Side-chain swaps in a minibinder against PurS

The target is PurS, a subunit of bacterial phosphoribosylformylglycinamidine synthase.

Target sequence: MKKYSVRVYVTLRASVLDTAGTAVESGLHQLGYEGVEGVRIGKYIELSLRAESQEKAEADLHEMCDKLLSNPVIENYRFELNPVEA

Starting binder sequence: SREALRLVFRFKREFMRAARRGDLDRAREAIRNFAGELSPEYLIMLAFHMQNFYELLDAMEANGDELPEPILEAMEKKFDNMEEAIRNYIRENQ

In silico complex, binder last:
């Protein structure tokens, strides 16, 4: 078993309206930052994963994102894996 | 416990009925009622699952109801995943 440090990035698909992002943009305008446009809010998740190989770790991460960490119908995800010294 | 599974099945019935009608307020109410009936142990375990349902409802509301079928199908899958998590938990703790 190898250990991987993982960063998962989940964002709304471009076609999906981000009401939280719109609210943040409005709030920033009210604080005087009128040049702010197109605020998008997502999820950033850090985890450690033990797997027999990087290929298996990536397969597991795809399942984790599909089942729990994201809603694939409205979100895109990507992740970065780095081996961790034992 | 099997009580958590009974609660999930009631939640699924109430939530999906409301969502299929486009009654998003009732769908959100179903989530709140479910959360209010869970023990603290299950509430913690299932919090992120419930967040997924809120996100799907927010997407339906924000983008109109032009794509209810793909979102409704995603909701069904999320119930499957929640049920799987509970069954595995029960198995591991007996």
């Amino acid at each position: 078993m190898k250990k991987y440090s993982v960063r998962v990035y989940v964002t709304l698909r471009a076609s999906v309206l981000d009401t939280a992002g719109t609210a943040v943009e409005s709030g920033l305008h009210q604080l005087g930052y009128e040049g702010v446009e197109g605020v998008r809010i997502g999820k950033y998740i850090e985890l450690s994963l033990r797997a027999e190989s990087q290929e298996k770790a990536e397969a597991d991460l795809h399942e984790m994102c599909d089942k729990l960490l994201s809603n694939p119908v409205i979100e895109n995800y990507r992740f970065e894996l780095n081996p961790v010294e034992a | 416990s099997r009580e958590a599974l009974r609660l999930v099945f009631r939640f699924k019935r109430e939530f999906m009925r409301a969502a299929r009608r486009g009654d998003l307020d009732r769908a959100r109410e179903a989530i709140r009622n479910f959360a209010g009936e869970l023990s603290p142990e299950y509430l913690i375990m299932l919090a992120f699952h419930m967040q997924n349902f809120y996100e799907l409802l927010d997407a339906m509301e924000a983008n109109g109801d032009e794509l209810p079928e793909p979102i409704l199908e995603a909701m069904e899958k999320k119930f499957d995943n929640m049920e799987e998590a509970i069954r595995n938990y029960i198995r591991e703790n007996q």

Every structure and every effect on binding described here is a computational prediction, not a measurement.

The first mutant swaps binder Pro68 to Lys, in helix 4, where the proline has no lasting contact with the target. Is it predicted to be a better binder than the starting design?

Prediction: Yes, better. The lysine makes no lasting contact either, but binder Asn63 now rests against target Leu17 and binder Ile71 against target Ile74, so removing the proline may let its neighbours settle. This mutant becomes the reference, the design on which later swaps are made and judged until one improves on it.

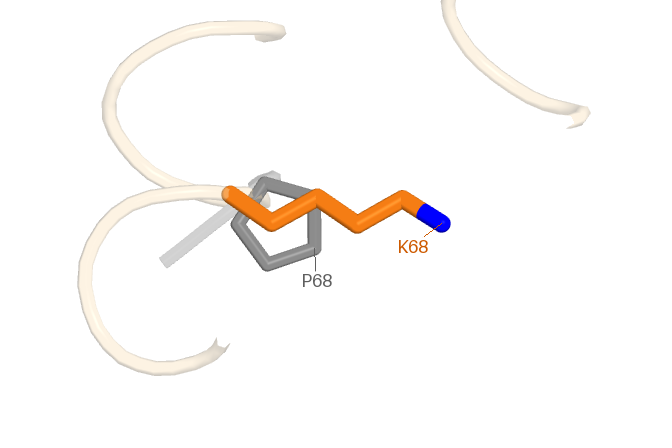
Binder Pro68 to Lys, with the old side chain gray and the new one orange; target residues, blue in close-ups, are too distant to appear. Only one of the repeated predictions is pictured each time, with dashes for its possible hydrogen bonds; the text goes by what most predictions agree on, which may be fewer bonds.

Binder Asn81, in helix 4, lies against target Lys67 and hydrogen-bonds to its backbone. Does the Asn81 to Gln mutant lose affinity?

Prediction: Yes, computed affinity is lost. Glutamine still touches target Lys67, but the hydrogen bond goes, as does that lysine's salt bridge with binder Glu84. The longer amide may disturb the charge pair while offering nothing in return.

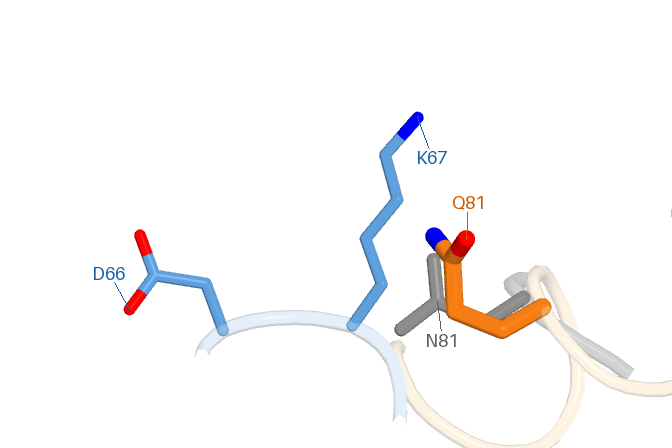
Binder Asn81 to Gln, beside target Asp66 and Lys67.

Binder Phe48, in helix 3, sits on target Leu68 and Leu69. How would you characterise the effect of Phe48 to Met on binding?

Prediction: Neutral, with modelled binding about the same. Methionine reaches both leucines, so a flexible hydrophobic chain seems able to stand in for the ring. Binder Asn52 loses a hydrogen bond to target Asn71 at no evident cost. The reference keeps its phenylalanine.

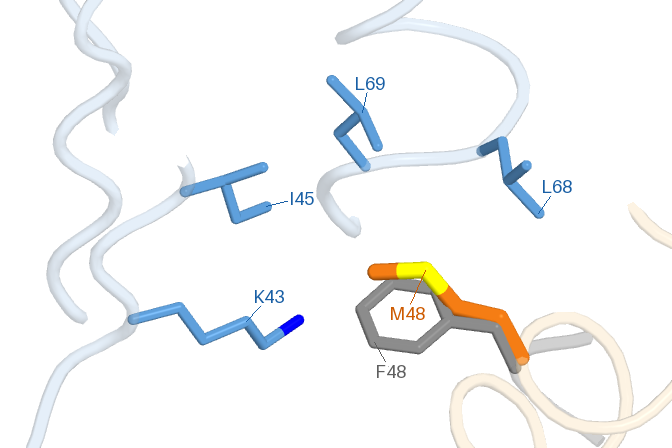
Binder Phe48 to Met, with target Lys43, Ile45, Leu68 and Leu69.

Binder Arg20, in helix 1, has no regular partner on the target. In which direction does Arg20 to Lys push binding?

Prediction: Nowhere; it is expected to stay put. Lysine finds no partner either, and keeping a positive charge away from the interface probably changes little.

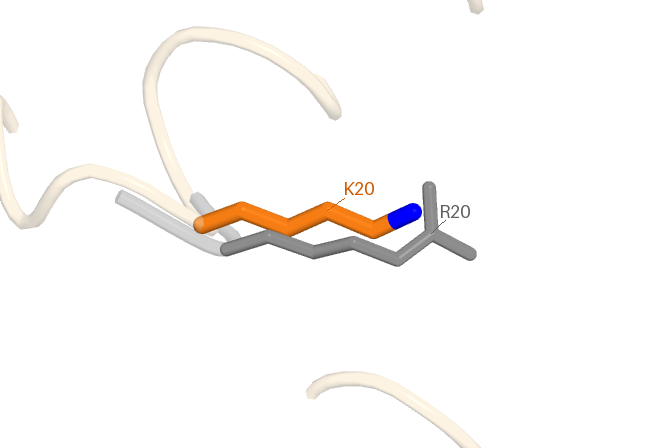
Binder Arg20 to Lys, with no target residue near enough to draw.

Binder Glu55, in helix 3, forms a salt bridge with target Lys43 and a hydrogen bond to target Asn71, but lies near the like charge of target Glu75. Is the Glu55 to Ala mutant predicted to be the better binder?

Prediction: No, comparable. Alanine only grazes target Asn71 and Ile74. Relief from the repulsion may roughly offset the loss of the salt bridge and hydrogen bond.

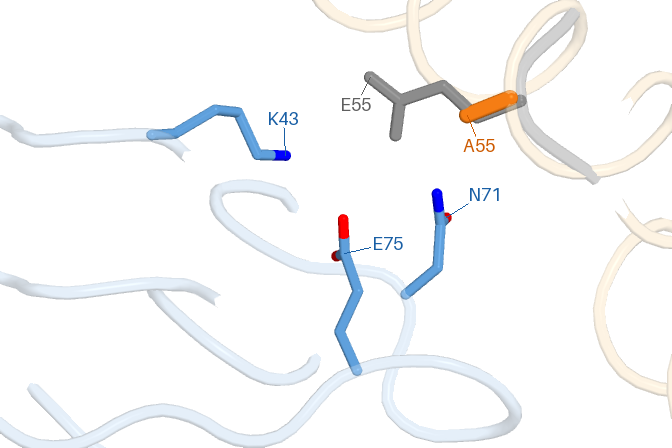
Binder Glu55 to Ala, facing target Lys43, Asn71 and Glu75.

Binder Ala59, in helix 3, touches target Ile74, while binder Asn63, in the following loop, rests on target Leu17 and hydrogen-bonds to its backbone. Does a mutant with Ala59 to Val and Asn63 to Ile lose affinity?

Prediction: Yes, computed affinity falls sharply. Valine contacts target Val16 and Ile74, but isoleucine, whose side chain cannot hydrogen-bond, holds on to nothing. Binder Ile71 also leaves target Ile74, and hydrogen bonds from binder Asn52 to target Asn71 and from binder Lys78 to the target Asp66 backbone disappear. A released loop, crowding by valine, or both could be responsible.

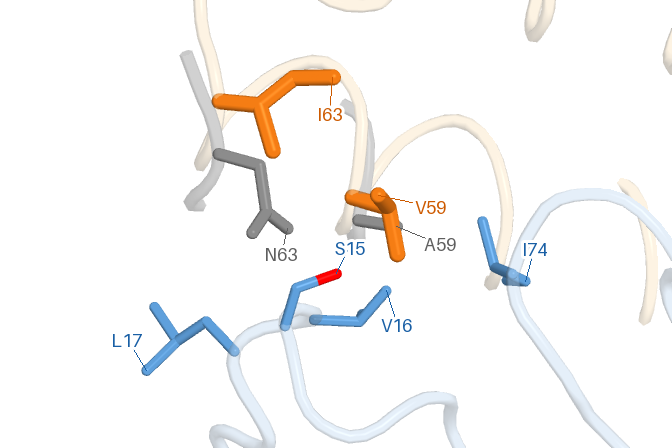
Binder Asn63 to Ile and Ala59 to Val, with target Ser15, Val16, Leu17 and Ile74.

In the reference, binder Glu55 still pairs with target Lys43 and bonds to target Asn71, close to target Glu75. What is the effect of Glu55 to Phe on binding?

Prediction: Unfavourable, as modelled binding suffers. The ring leans on target Lys43, and binder Asn63 loses its packing against target Leu17. Alanine gives up the same polar bonds without penalty, so the likelier problem is a bulky ring in a charged neighbourhood.

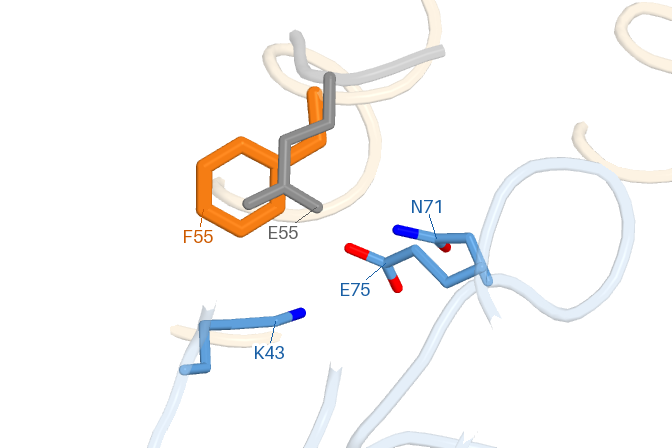
Binder Glu55 to Phe, near target Lys43, Asn71 and Glu75.

Binder Lys78, in helix 4, hydrogen-bonds to the backbone of target Asp66, Lys67 and Ser70 and lies along target Asn71. In which direction does Lys78 to Ile push binding?

Prediction: Nowhere much; computed binding holds level. Isoleucine merely brushes target Asn71. The lysine's bonds may earn little more than the cost of stripping water from its charge.

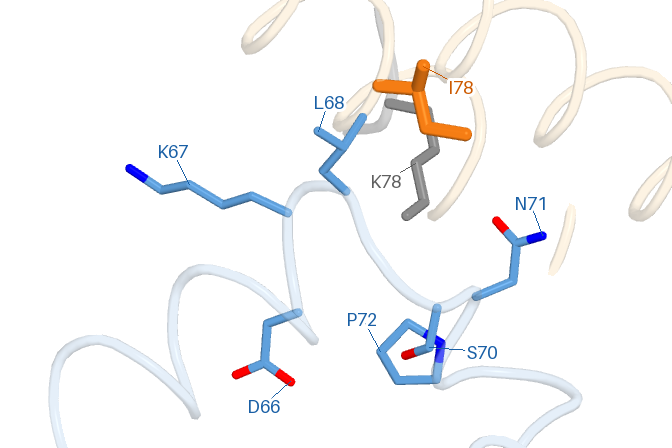
Binder Lys78 to Ile, with target Asp66, Lys67, Ser70 and Asn71.

The next mutant combines binder Ala59 to Leu, Ala62 to Tyr and Leu67 to Val. In helix 3, Ala59 meets target Ile74 and Ala62 skims target Leu17 and Thr19; in helix 4, Leu67 just reaches target Val16. Is this predicted to be the better binder?

Prediction: No, far worse. The binder cannot be placed reliably on the target, so there are no new contacts to read. Large side chains replacing the alanines may prevent a close approach, though no swap can be blamed alone.

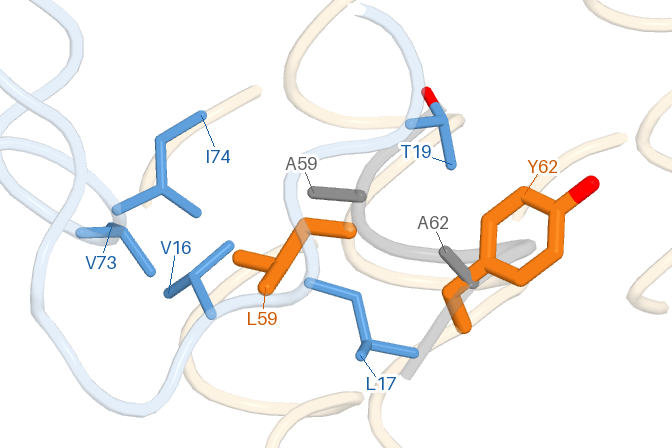
Binder Ala59 to Leu and Ala62 to Tyr, with target Val16, Leu17, Thr19 and Ile74.

In helix 3, binder Leu56 nestles against target Asn71 and Ile74, and binder Asp58 lightly touches target Thr19. Does a mutant with Leu56 to Arg and Asp58 to Thr lose affinity?

Prediction: Yes, a large loss is expected, and no trustworthy arrangement of the complex emerges. Forcing a long, charged arginine into the leucine's place is a plausible cause, but the threonine may contribute.

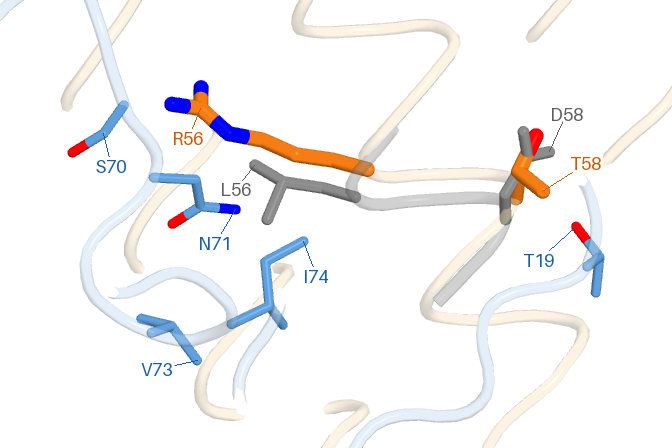
Binder Leu56 to Arg and Asp58 to Thr, with target Thr19, Asn71 and Ile74.

Binder Asn52, in helix 3, hydrogen-bonds to the backbone of target Leu68, and both bonds to and lies against target Asn71. Binder Ala62 skims target Leu17 and Thr19, and binder Lys78 bonds to the target backbone at Asp66, Lys67 and Ser70. How would you characterise Asn52 to Lys, Ala62 to Arg and Lys78 to Leu together?

Prediction: Strongly unfavourable for modelled binding, with no dependable bound structure. Since binder position 78 tolerates isoleucine, suspicion falls more on the new positive charges, especially the one displacing the asparagine, but the swaps are not separated.

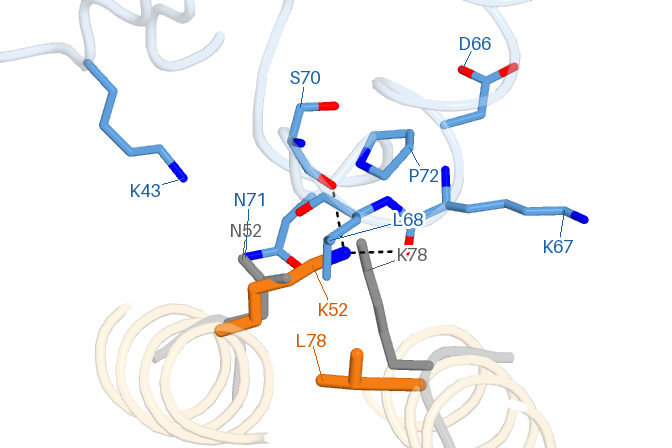
Binder Asn52 to Lys and Lys78 to Leu, with target Asp66, Lys67, Leu68, Ser70 and Asn71.

Now binder Lys78, with its bonds to the target backbone and its contact with target Asn71, changes alone. In which direction does Lys78 to His push binding?

Prediction: Steeply downward in the computed comparison. Histidine trades the backbone bonds for a hydrogen bond to target Asn71. Isoleucine loses those bonds harmlessly, so the rigid, polar ring itself probably fits poorly here.

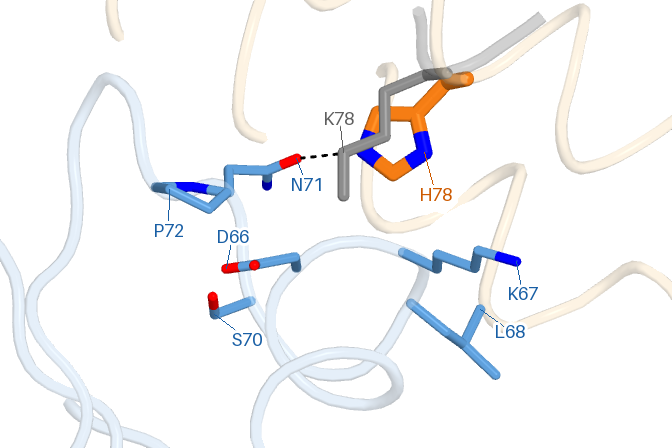
Binder Lys78 to His, beside target Asp66, Lys67, Ser70 and Asn71.

Binder Asn52 links the backbone of target Leu68 with target Asn71 through hydrogen bonds. Is the Asn52 to Asp mutant predicted to be the better binder?

Prediction: No, far worse, and its position on the target becomes uncertain. Aspartate has nearly the same shape, but its side chain is negative and cannot donate a hydrogen bond. The site probably needs a neutral donor facing the target's backbone carbonyl.

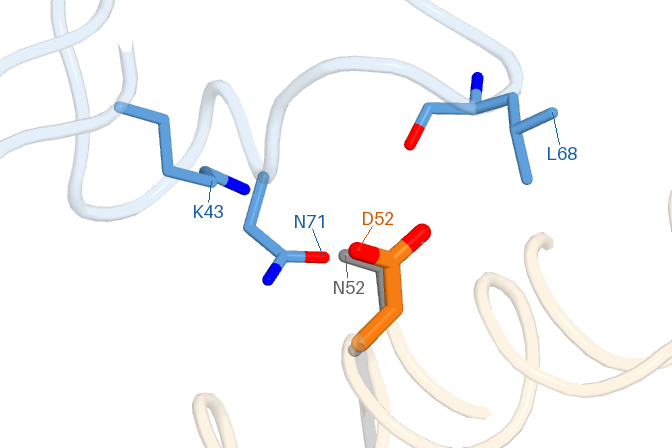
Binder Asn52 to Asp, with target Lys43, Leu68 and Asn71.

Binder Ala74, in helix 4, touches target Val73, whereas binder Ala4 in helix 1 and Arg91 in helix 4 have no persistent target contact. Does a mutant with Ala4 to Val, Ala74 to Glu and Arg91 to Lys lose affinity?

Prediction: No, it gains computed affinity, and all three swaps enter the reference. Glutamate keeps the contact with target Val73, while binder Lys78 loses its bond to the backbone of target Lys67. These contacts do not explain the gain, and no single swap can be credited.

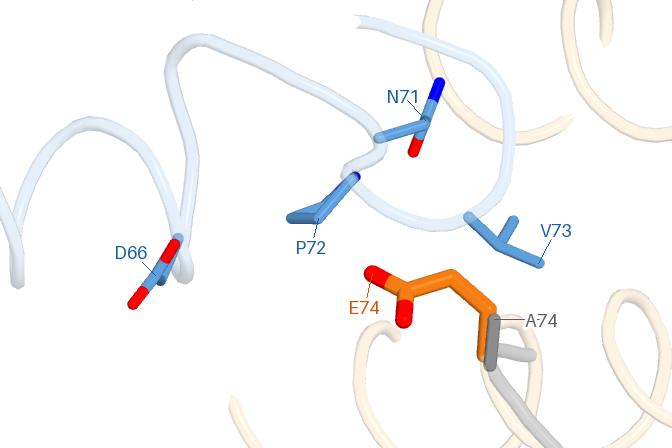
Binder Ala74 to Glu, near target Asp66, Asn71, Pro72 and Val73.

Binder Leu56 fits against target Asn71 and Ile74. What is the effect of Leu56 to Phe on binding?

Prediction: Unfavourable, and modelled binding suffers greatly. The ring keeps both partners, but binder Asn52 loses a hydrogen bond to target Asn71. Binder Glu74 shifts from target Val73 to Pro72, binder Pro70 meets target Val73, and binder Lys78 regains its bond to target Lys67. The reshuffling suggests that the larger ring pushes the surfaces out of register.

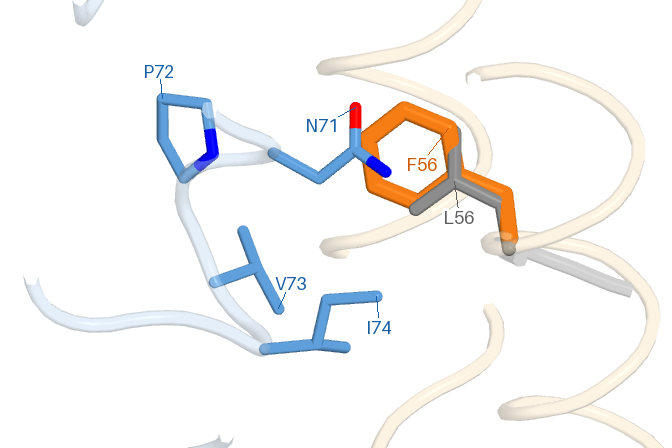
Binder Leu56 to Phe, with target Asn71, Pro72, Val73 and Ile74.

Binder Phe48 covers target Leu68 and Leu69, and binder Leu67 faintly touches target Val16. In which direction do Phe48 to Met and Leu67 to Val together push binding?

Prediction: Far downward, as modelled. Methionine retains both leucines, while valine has no stable target contact. The methionine swap alone is neutral on an earlier reference, which points to the valine or the combination. Valine's branched side chain may suit helix 4 poorly, but the small contact change does not explain so large a drop.

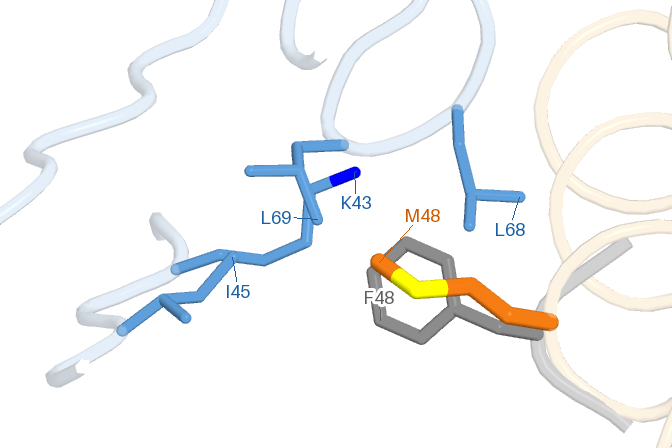
Binder Phe48 to Met, beside target Lys43, Ile45, Leu68 and Leu69.

Binder Glu55 bonds to target Lys43 and Asn71, and binder Pro70, in helix 4, grazes target Val73. Is a mutant with Glu55 to Asn and Pro70 to Ile predicted to be the better binder?

Prediction: No, far worse. Isoleucine settles on target Val73, but the new asparagine only brushes target Lys43, Asn71 and Ile74, and binder Asn52 loses a hydrogen bond to target Asn71. Given the neutral Glu55 to Ala result, the missing salt bridge is unlikely to be the whole cause; either new residue may distort the local fit.

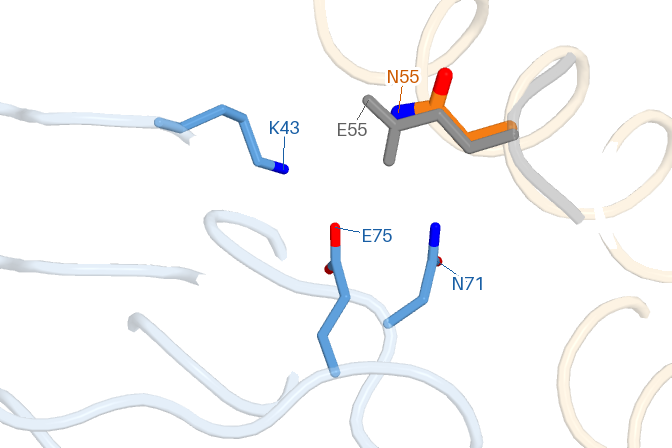
Binder Glu55 to Asn, with target Lys43, Asn71 and Glu75.

Binder Leu43, in helix 3, makes no sustained target contact, while binder Asn81 touches target Lys67 and bonds to its backbone. Does a mutant with Leu43 to Ala and Asn81 to Tyr lose affinity?

Prediction: No, it is expected to gain affinity, and both swaps join the reference. Alanine stays off the target. Tyrosine lies against target Lys67 without the hydrogen bond, but binder Lys78 recovers its own bond to that backbone. Unlike glutamine, tyrosine leaves the salt bridge from binder Glu84 intact. An aromatic face may suit the lysine's long carbon chain, although the alanine could also account for the gain.

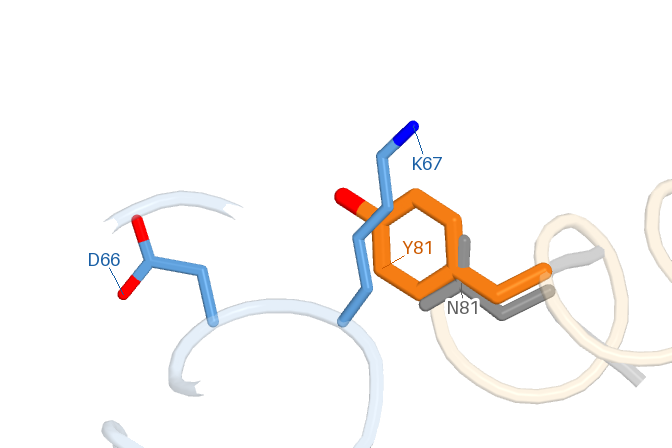
Binder Asn81 to Tyr, beside target Asp66 and Lys67.

Binder Asn63 now contacts target Val16 and Leu17 and hydrogen-bonds to the latter's backbone. How would you characterise the effect of Asn63 to Gln?

Prediction: Neutral, with computed binding essentially unaltered. Glutamine reproduces these contacts, though binder Lys78 loses its bond to target Lys67. The loop seems able to accommodate a longer amide. The reference keeps its asparagine.

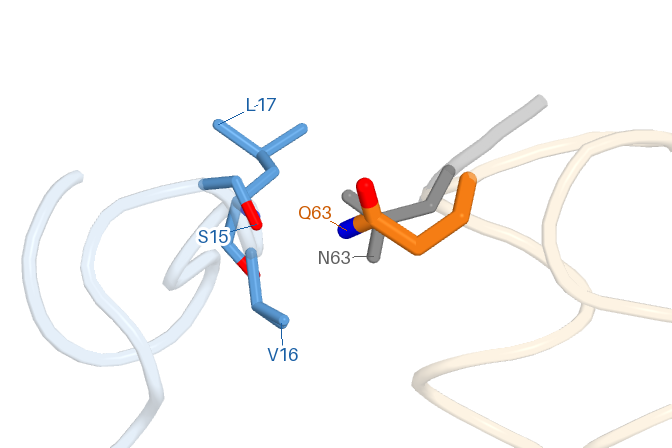
Binder Asn63 to Gln, with target Ser15, Val16 and Leu17.

The best design overall carries Ala4 to Val, Leu43 to Ala, Pro68 to Lys, Ala74 to Glu, Asn81 to Tyr and Arg91 to Lys. It is predicted to bind far better than the starting design, and its interface is modelled with confidence.

Final binder sequence: SREVLRLVFRFKREFMRAARRGDLDRAREAIRNFAGELSPEYAIMLAFHMQNFYELLDAMEANGDELKEPILEEMEKKFDYMEEAIRNYIKENQ

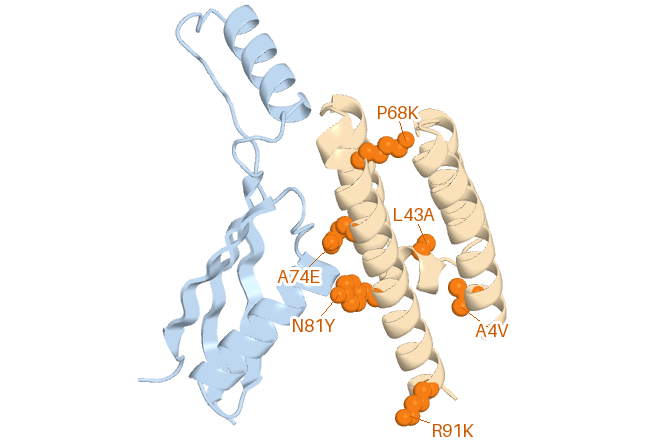
The whole final complex, with the target pale blue, the binder pale orange and the side chains that differ from the start as orange spheres.

The predictions favour a binder whose helices 3 and 4 fit closely over the target stretch from Asp66 to Ile74. At the centre, they favour a neutral hydrogen-bond donor at binder position 52, for target Leu68 and Asn71, and leucine over an aromatic ring at 56. Around these sit a hydrophobic side chain at binder position 48, for target Leu68 and Leu69, and an amide at 63, for the backbone of target Leu17. Binder Tyr81 and Glu84 offer target Lys67 a ring and an opposite charge, while binder Ile71 and Glu74 cover target Val73.

The charges at binder positions 55 and 78 appear dispensable, but the replacement matters: alanine at 55 and isoleucine at 78 are tolerated, whereas phenylalanine at 55 and histidine at 78 are not. The predictions also argue against aspartate at binder position 52 and, less certainly because the swaps come in groups, against enlarging binder Ala59 and Ala62, putting a charge at 56 or shortening binder Leu67. They favour preserving this close fit while exploring its margins, where even a residue that never settles on the target can help.